Minibinder substitutions against an ArsR-family regulator

The target, an ArsR-family DNA-binding transcriptional regulator from Cohaesibacter (possibly one domain of it): MNNDATIITKDRERAPQDLAPLNACEQVDALSRLSALSQPTRLEAFRILARAGQTGMRAGELARELATRHNTLSTHLAILQNAGLIRSERGGRNVTYFIEPGGLEALLLFLDQTCRKMIPACEQPEGVSRARENCSEEAQ

The starting binder, 73 residues: SSEWAKESRAEARELAKRFDSEEKREAFLAKVERLIDRLKKLFDNQQNNQQAPEFALGLLEAAINYLASKMLS

In silico complex, binder last:
């Protein structure tokens, strides 16, 4: 009979991955995703799929929501899919579309890195690391 | 003032109520604020463009819903 007041369950922790700068291929991929989203029908399709979440939406329903013919929609969805923004699954004769998590996360990371370039160093604490390091480390 | 930023903040705050920890709520809302700030700077630094509010709202809506769904599951 175990009367220990607490079974201390150590959370199995994974170190959060360090923030890594985007390489040139990742920046090109992010710009491709932005280009794919800059067309009104594709942007609206993307918004509809985001609201559908993990349920997704079948191709026929998506065409009806957009008031768009199936082959025109198919071209738009291919562009989004090639940019890595959406994915599809075939279930019998139906094709269901979903947001592609990796593509959206990569785009969000690109936006985060853009902000870091506009803010010198990490955060801008008032006159702390920049002034101190310049005074003490440089022998000029 | 930007109407898309106000709408995005309102949606994010509502979704944040679903999180089970203050740390997750703060992390989620901080990400949303950074995205809003970056989109404002991007559009301010480029040509002003009447398509920018629709693009910003669409992207933020998708990101907010996806991030919330991922953090809740």
């Amino acid at each position: 009979m175990n009367n220990d007041a607490t079974i201390i369950t150590k959370d199995r922790e994974r170190a959060p991955q360090d923030l890594a700068p985007l390489n040139a291929c990742e920046q090109v991929d992010a710009l491709s995703r932005l280009s794919a989203l800059s067309q009104p029908t594709r942007l609206e399709a993307f918004r509809i799929l985001a609201r559908a979440g993990q349920t997704g939406m079948r191709a026929g329903e998506l065409a009806r929501e957009l008031a768009t013919r199936h082959n025109t929609l198919s071209t738009h969805l291919a562009i989004l899919q090639n940019a890595g923004l959406i994915r599809s699954e075939r279930g019998g004769r139906n094709v269901t579309y979903f947001i592609e998590p990796g593509g959206l996360e990569a785009l969000l990371l690109f936006l985060d890195q853009t902000c870091r370039k506009m803010i010198p160093a990490c955060e801008q604490p008032e006159g702390v690391s920049r002034a101190r390091e310049n005074c003490s480390e440089e022998a000029q | 003032s930007s109407e898309w930023a106000k709408e995005s903040r309102a949606e994010a705050r509502e979704l944040a109520k679903r999180f089970d920890s203050e740390e997750k709520r703060e992390a989620f809302l901080a990400k949303v604020e950074r995205l809003i700030d970056r989109l404002k700077k991007l559009f301010d630094n480029q040509q002003n463009n009447q398509q920018a509010p629709e693009f910003a709202l669409g992207l933020l809506e998708a990101a907010i819903n996806y991030l919330a769904s991922k953090m809740l599951s």

The target site is mostly helical. One stretch runs from Leu34 to Arg51, and another from the strand residue Ile99 to the loop residue Cys115. Both mix hydrophobic and charged side chains. All structures and binding changes here are computed predictions, not observations.

Substitutions are always in the binder. Each mutant is made from and compared with the baseline, the best design so far. The first baseline is the starting binder, which has no reliable placement on the target.

1. D37S+R38H+F55K removes two charges from helix 2 and puts one in place of an aromatic ring in helix 3. The old residues have no assignable contacts. The modelled interaction gets weaker. The mutant also lacks a dependable pose, so no structural cause can be given.

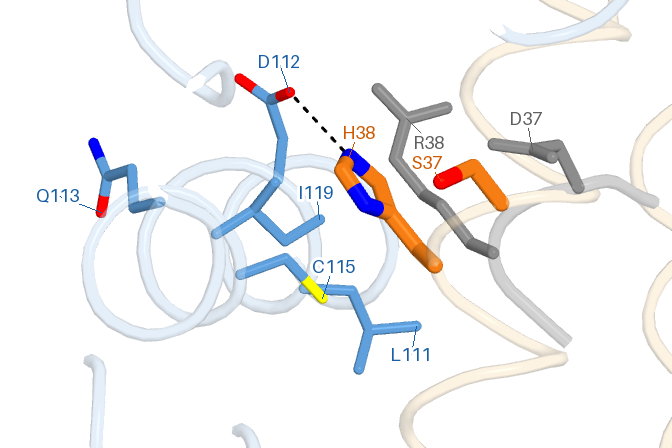
R38H and D37S near target Leu111, Asp112 and Cys115, with old side chains gray, new ones orange and target residues blue. These views use one predicted model apiece and draw its polar contacts as dashes; the text goes by what most predictions agree on, which may be fewer bonds.

2. R38K+E54A keeps a positive charge in helix 2 and removes an acid from helix 3, neither with a known partner. The calculation is essentially indifferent. Placement stays uncertain, and the baseline stands.

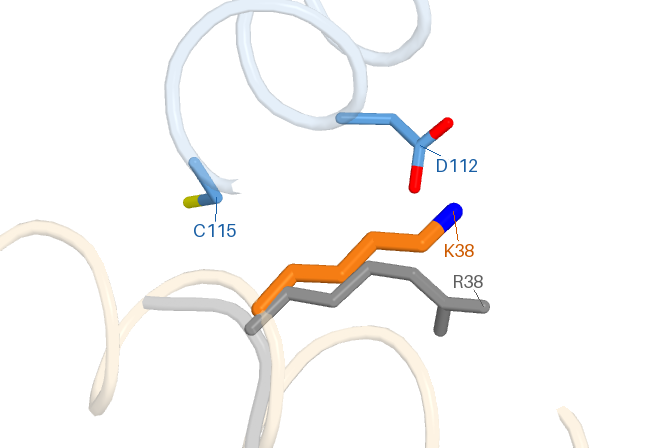
R38K with target Asp112 and Cys115.

3. R38V+A63L+S73T adds hydrophobic side chains to helices 2 and 3 and alters the final residue, again at positions without defined contacts. The modelled interaction is about the same, and the mutant is not kept. It does adopt a pose: Val38 meets target Cys115, Leu63 meets target Leu104 and Leu108, and Thr73 has no lasting partner. Plausible hydrophobic contacts need not bring a predicted gain.

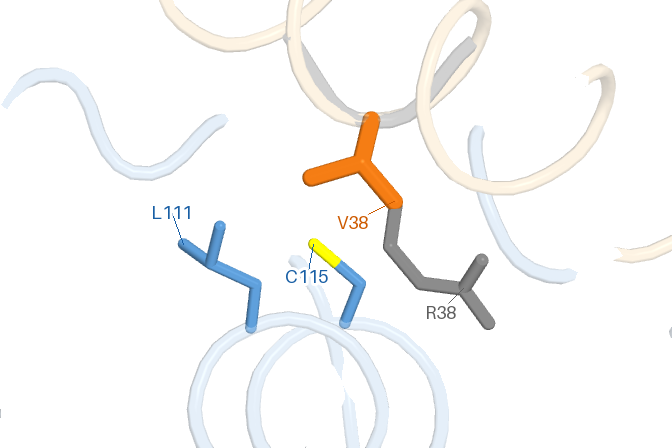
R38V with target Leu111 and Cys115.

4. A62M lengthens a small helix 3 residue whose contacts are still undefined. The calculation disfavors it. Methionine may be too long here, but without a trustworthy pose that is a guess.

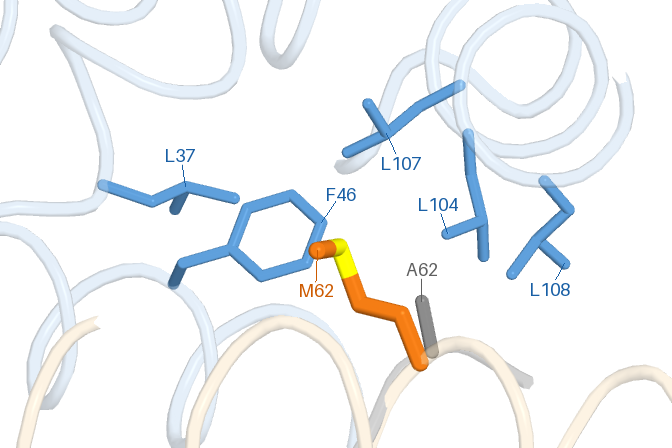
A62M among target Leu37, Phe46, Leu104, Leu107 and Leu108.

5. R38Y puts an aromatic ring in place of the helix 2 arginine, which has no established partner. The modelled interaction weakens. The binder remains unplaced, leaving the loss unexplained.

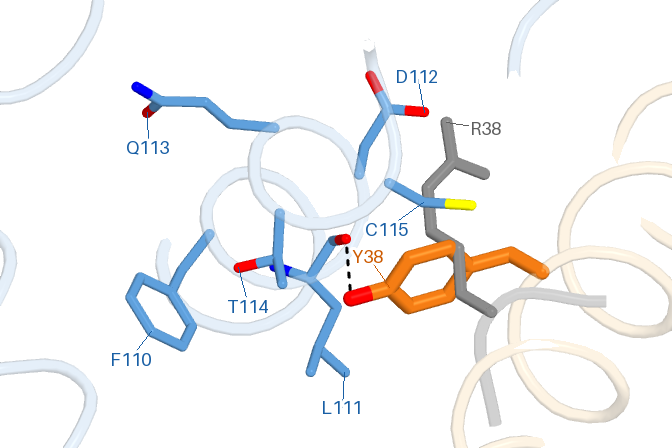
R38Y beside target Phe110 through Cys115.

6. E54M+F55Y+E61W replaces two helix 3 acids with large hydrophobic residues and adds a hydroxyl to Phe55, all without known contacts. This mutant is disfavored by the calculation. No reliable pose emerges, and the three effects cannot be separated.

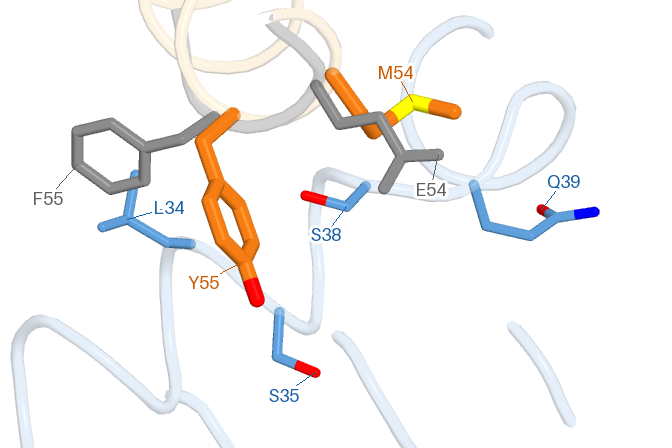
F55Y and E54M near target Leu34, Ser35, Ser38 and Gln39.

7. E61D shortens a helix 3 acid, with no defined partner so far, by one methylene. The modelled interaction gets much stronger, and this becomes the baseline. The binder now has a defined pose, with Asp61 lying against target Arg47 and forming salt bridges to both Arg47 and Arg51. Glutamate carries the same charge, so the advantage is probably geometric: the shorter, less flexible side chain may hold its carboxylate where both arginines can reach it.

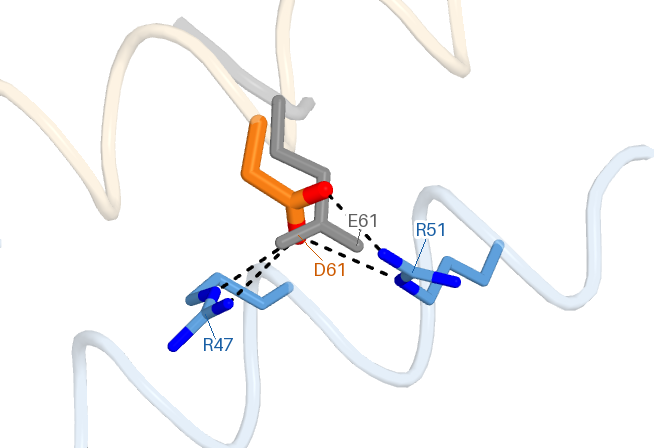
E61D with target Arg47 and Arg51.

8. F55M+Y66F changes two helix 3 aromatics. Phe55 rests against target Leu34, Leu37 and Ser38. Tyr66 touches target Ile99, Pro101, Leu104 and Glu105, and hydrogen-bonds to Glu105. The modelled interaction is weaker. Met55 keeps the same neighbors, while Phe66 loses the hydrogen bond and Ile99. The pose shifts, separating binder Ala62 from target Arg47 and binder Asn65 from target Arg51. Flexible methionine may fill its patch less well than a ring, but either substitution could be responsible.

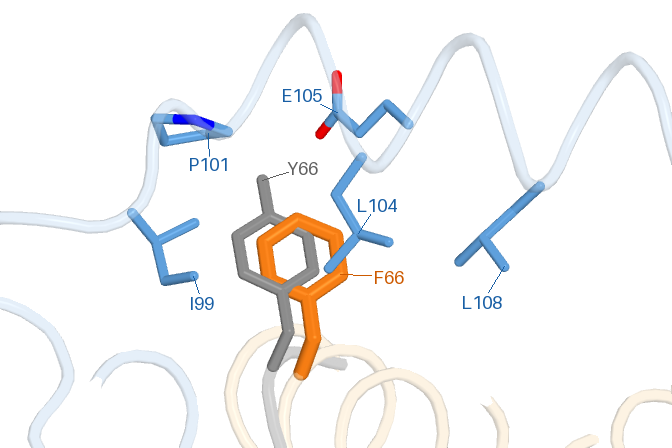
Y66F with target Ile99, Pro101, Leu104, Glu105 and Leu108.

9. K31R+Y66F pairs the same hydroxyl removal, at the residue bonded to target Glu105, with a change to a helix 2 lysine that has no steady contact. The calculation favors this mutant, and both substitutions are carried forward. Arg31 forms a salt bridge with target Asp112. Phe66 keeps all of the tyrosine's neighbors and adds target Leu108, while a shift in pose takes binder Ala62 off target Arg47. The tyrosine's hydrogen bond appears dispensable, which casts suspicion on F55M in mutant 8. Neither substitution here is tested alone, so the credit is shared.

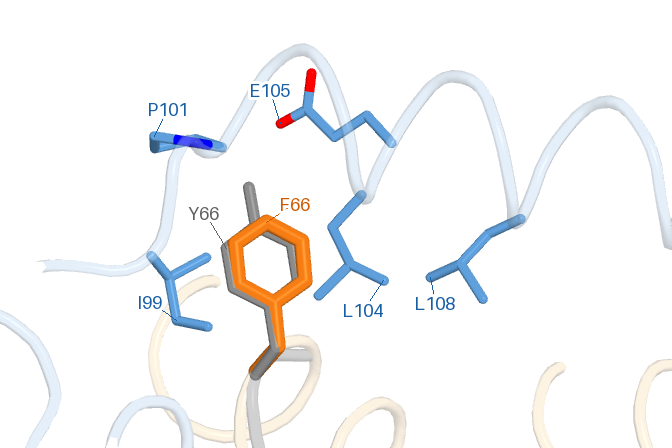
Y66F overlaid on the new pose, beside target Ile99, Pro101, Leu104, Glu105 and Leu108.

10. D37L makes a helix 2 acid with no steady target contact hydrophobic. The modelled interaction hardly changes, and the baseline stays. Leu37 finds no partner either, suggesting that it lies outside the interface. The pose moves, and binder Arg38 loses its hydrogen bond to the backbone of target Leu111.

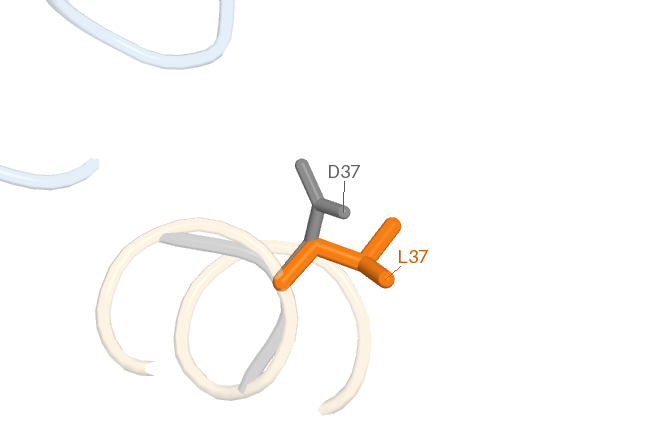
D37L, with no target residue close enough to draw.

11. Q46Y+A63I enlarges a loop glutamine that has no stable partner and a helix 3 alanine that touches target Leu108. The calculation strongly disfavors the pair. Tyr46 reaches target Ile119, Ile63 still meets Leu108, and binder Ala62 regains target Arg47. However, the shifted pose breaks the salt bridge from binder Glu11 to target Arg51 and the bond from binder Arg38 to the target Leu111 backbone. Either new side chain may displace the binder. Leucine at 63 was tolerated in mutant 3, on a different background, so size alone is a doubtful explanation.

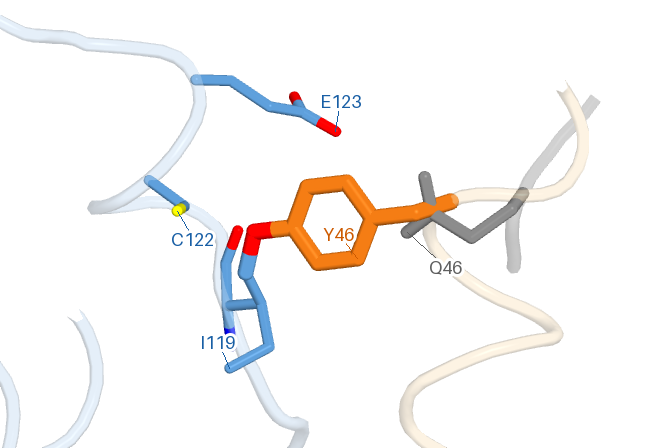
Q46Y near target Ile119, Cys122 and Glu123.

12. E26Q+R38T+L42M changes three helix 2 residues. Glu26 and Leu42 have no steady contacts, while Arg38 lies against target Leu111 and hydrogen-bonds to the backbone of Leu111 and Asp112. The modelled interaction strengthens, and all three enter the baseline. Thr38 keeps the Leu111 contact and backbone bond, gives up the Asp112 bond and adds target Cys115. Met42 reaches Leu111, binder Asn65 gains target Ala50, and Gln26 stays unengaged. Closer hydrophobic contact around Leu111 is a plausible reason, though no substitution is isolated.

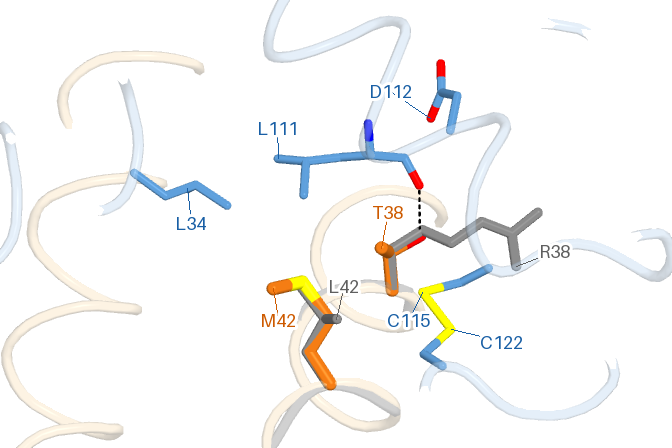
R38T and L42M with target Leu111, Asp112 and Cys115.

13. K41Y replaces a helix 2 lysine that only grazes target Cys115. The calculation shows no real preference, so the baseline holds. Tyr41 meets target Met118 and Ile119, and in the shifted pose binder Thr38 trades target Cys115 for Thr114. Binder Met42 and Asn65 lose target Leu111 and Ala50, respectively. The gains and losses seem to cancel.

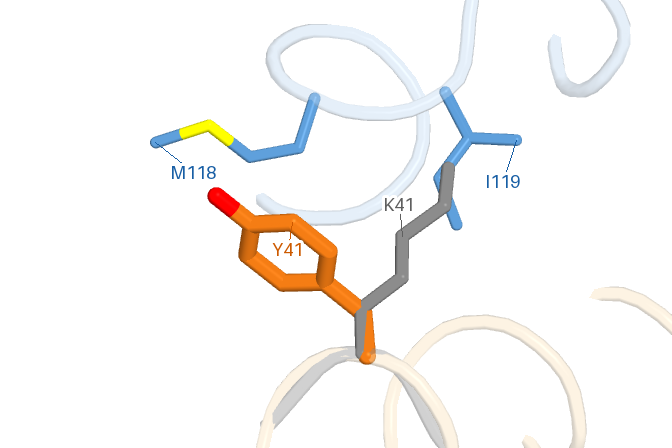
K41Y with target Met118 and Ile119.

14. D37L+K41Y combines substitutions at the unengaged Asp37 and at Lys41, on the fringe of target Cys115. Again the modelled interaction is about level, and neither is kept. Tyr41 meets target Met118 and Ile119, and Leu37 now touches target Cys122. As the pose shifts, binder Arg34 gains target Cys115 and Cys122 but approaches the like-charged Arg116. Binder Thr38 loses Cys115, and Met42 loses target Leu111. Contact appears to be relocated more than improved.

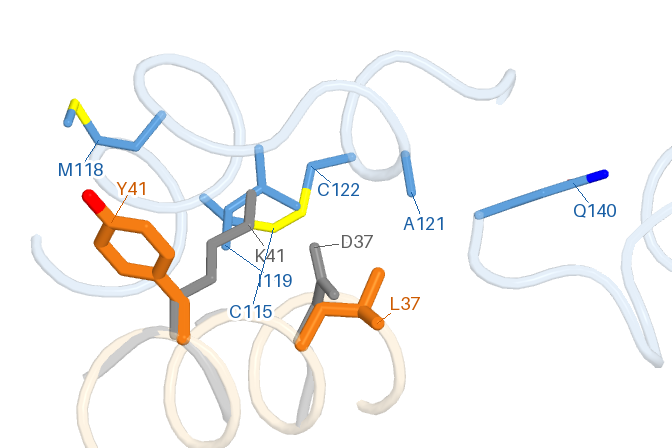
K41Y and D37L near target Cys115, Met118, Ile119 and Cys122.

15. A62I enlarges the helix 3 alanine that touches target Phe46. The modelled interaction stays much the same, as does the baseline. Ile62 contacts target Phe46, Arg47 and Leu104, while binder Arg31 and Phe66 gain contacts with target Asp112 and Leu108, respectively. In exchange, binder Glu11 loses its salt bridge to target Arg51, Met42 leaves target Leu111, and Asp61 no longer lies against Arg47. Extra bulk seems to fit only at the expense of other contacts.

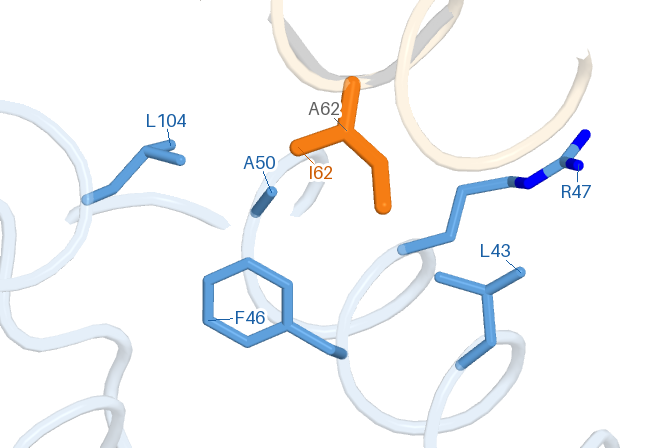
A62I among target Leu43, Phe46, Arg47, Ala50 and Leu104.

16. R34L+F55D+A62E alters three interface residues. Arg34, in helix 2, forms a salt bridge with target Asp112. In helix 3, Phe55 covers target Leu34, Leu37 and Ser38, and Ala62 touches target Phe46. The modelled interaction becomes far weaker, and the binder loses its defined pose. Removing a salt bridge while placing two acids against largely hydrophobic surfaces is the likely cause, although their shares are unknown.

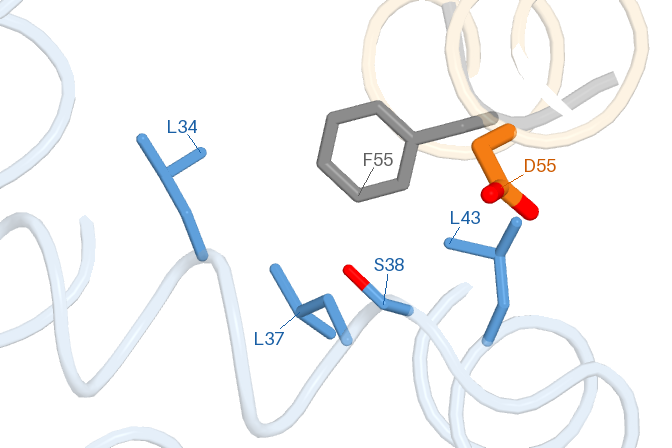
F55D laid onto the baseline pose, with target Leu34, Leu37, Ser38 and Leu43.

The best design overall is mutant 12, carrying E26Q+K31R+R38T+L42M+E61D+Y66F. It has a confidently predicted interface and a much stronger modelled interaction than the start.

Its sequence: SSEWAKESRAEARELAKRFDSEEKRQAFLARVERLIDTLKKMFDNQQNNQQAPEFALGLLDAAINFLASKMLS

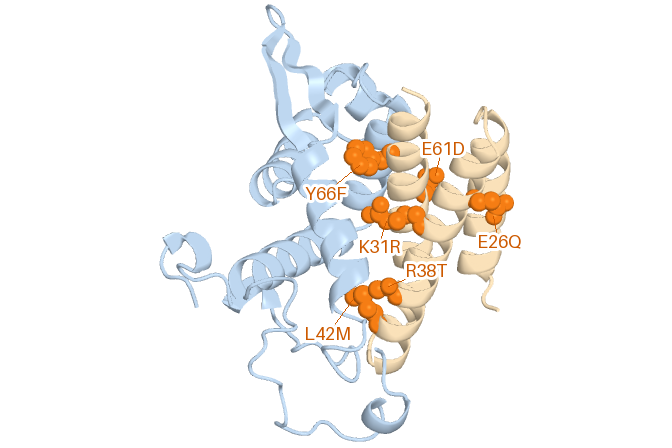
The final complex, with the target pale blue, the binder pale orange and side chains that differ from the start as orange spheres.

For this target, the predictions favor a hydrophobic binder face bordered by complementary charges. The clearest preference is for a short acid, Asp61, facing target Arg47 and Arg51, with binder Glu11 also pairing with Arg51. Binder Arg34 and Lys70 supply positive charges for target Asp112 and Glu105, respectively. Arg31 is retained, but its salt bridge is absent from the final model.

Between these charges, the predictions favor binder Phe55 over target Leu34, Leu37 and Ser38, and binder Phe66 against target Ile99, Pro101, Leu104 and Glu105. Every mutant replacing Phe55 is disfavored, though each carries other changes. Alanine suffices at binder positions 62 and 63, facing target Phe46 and Leu108, and binder Asn65 sits against target Ala50 and Arg51. Binder Leu35, Met42 and Leu67 provide hydrophobic cover for target Leu108 and Leu111, while Thr38 combines a bond to the Leu111 backbone with contact to Cys115.

The calculations argue against putting charges on the hydrophobic face, or adding bulk that displaces existing polar contacts. Reaching out to target Met118, Ile119 and Cys122 brings no predicted gain.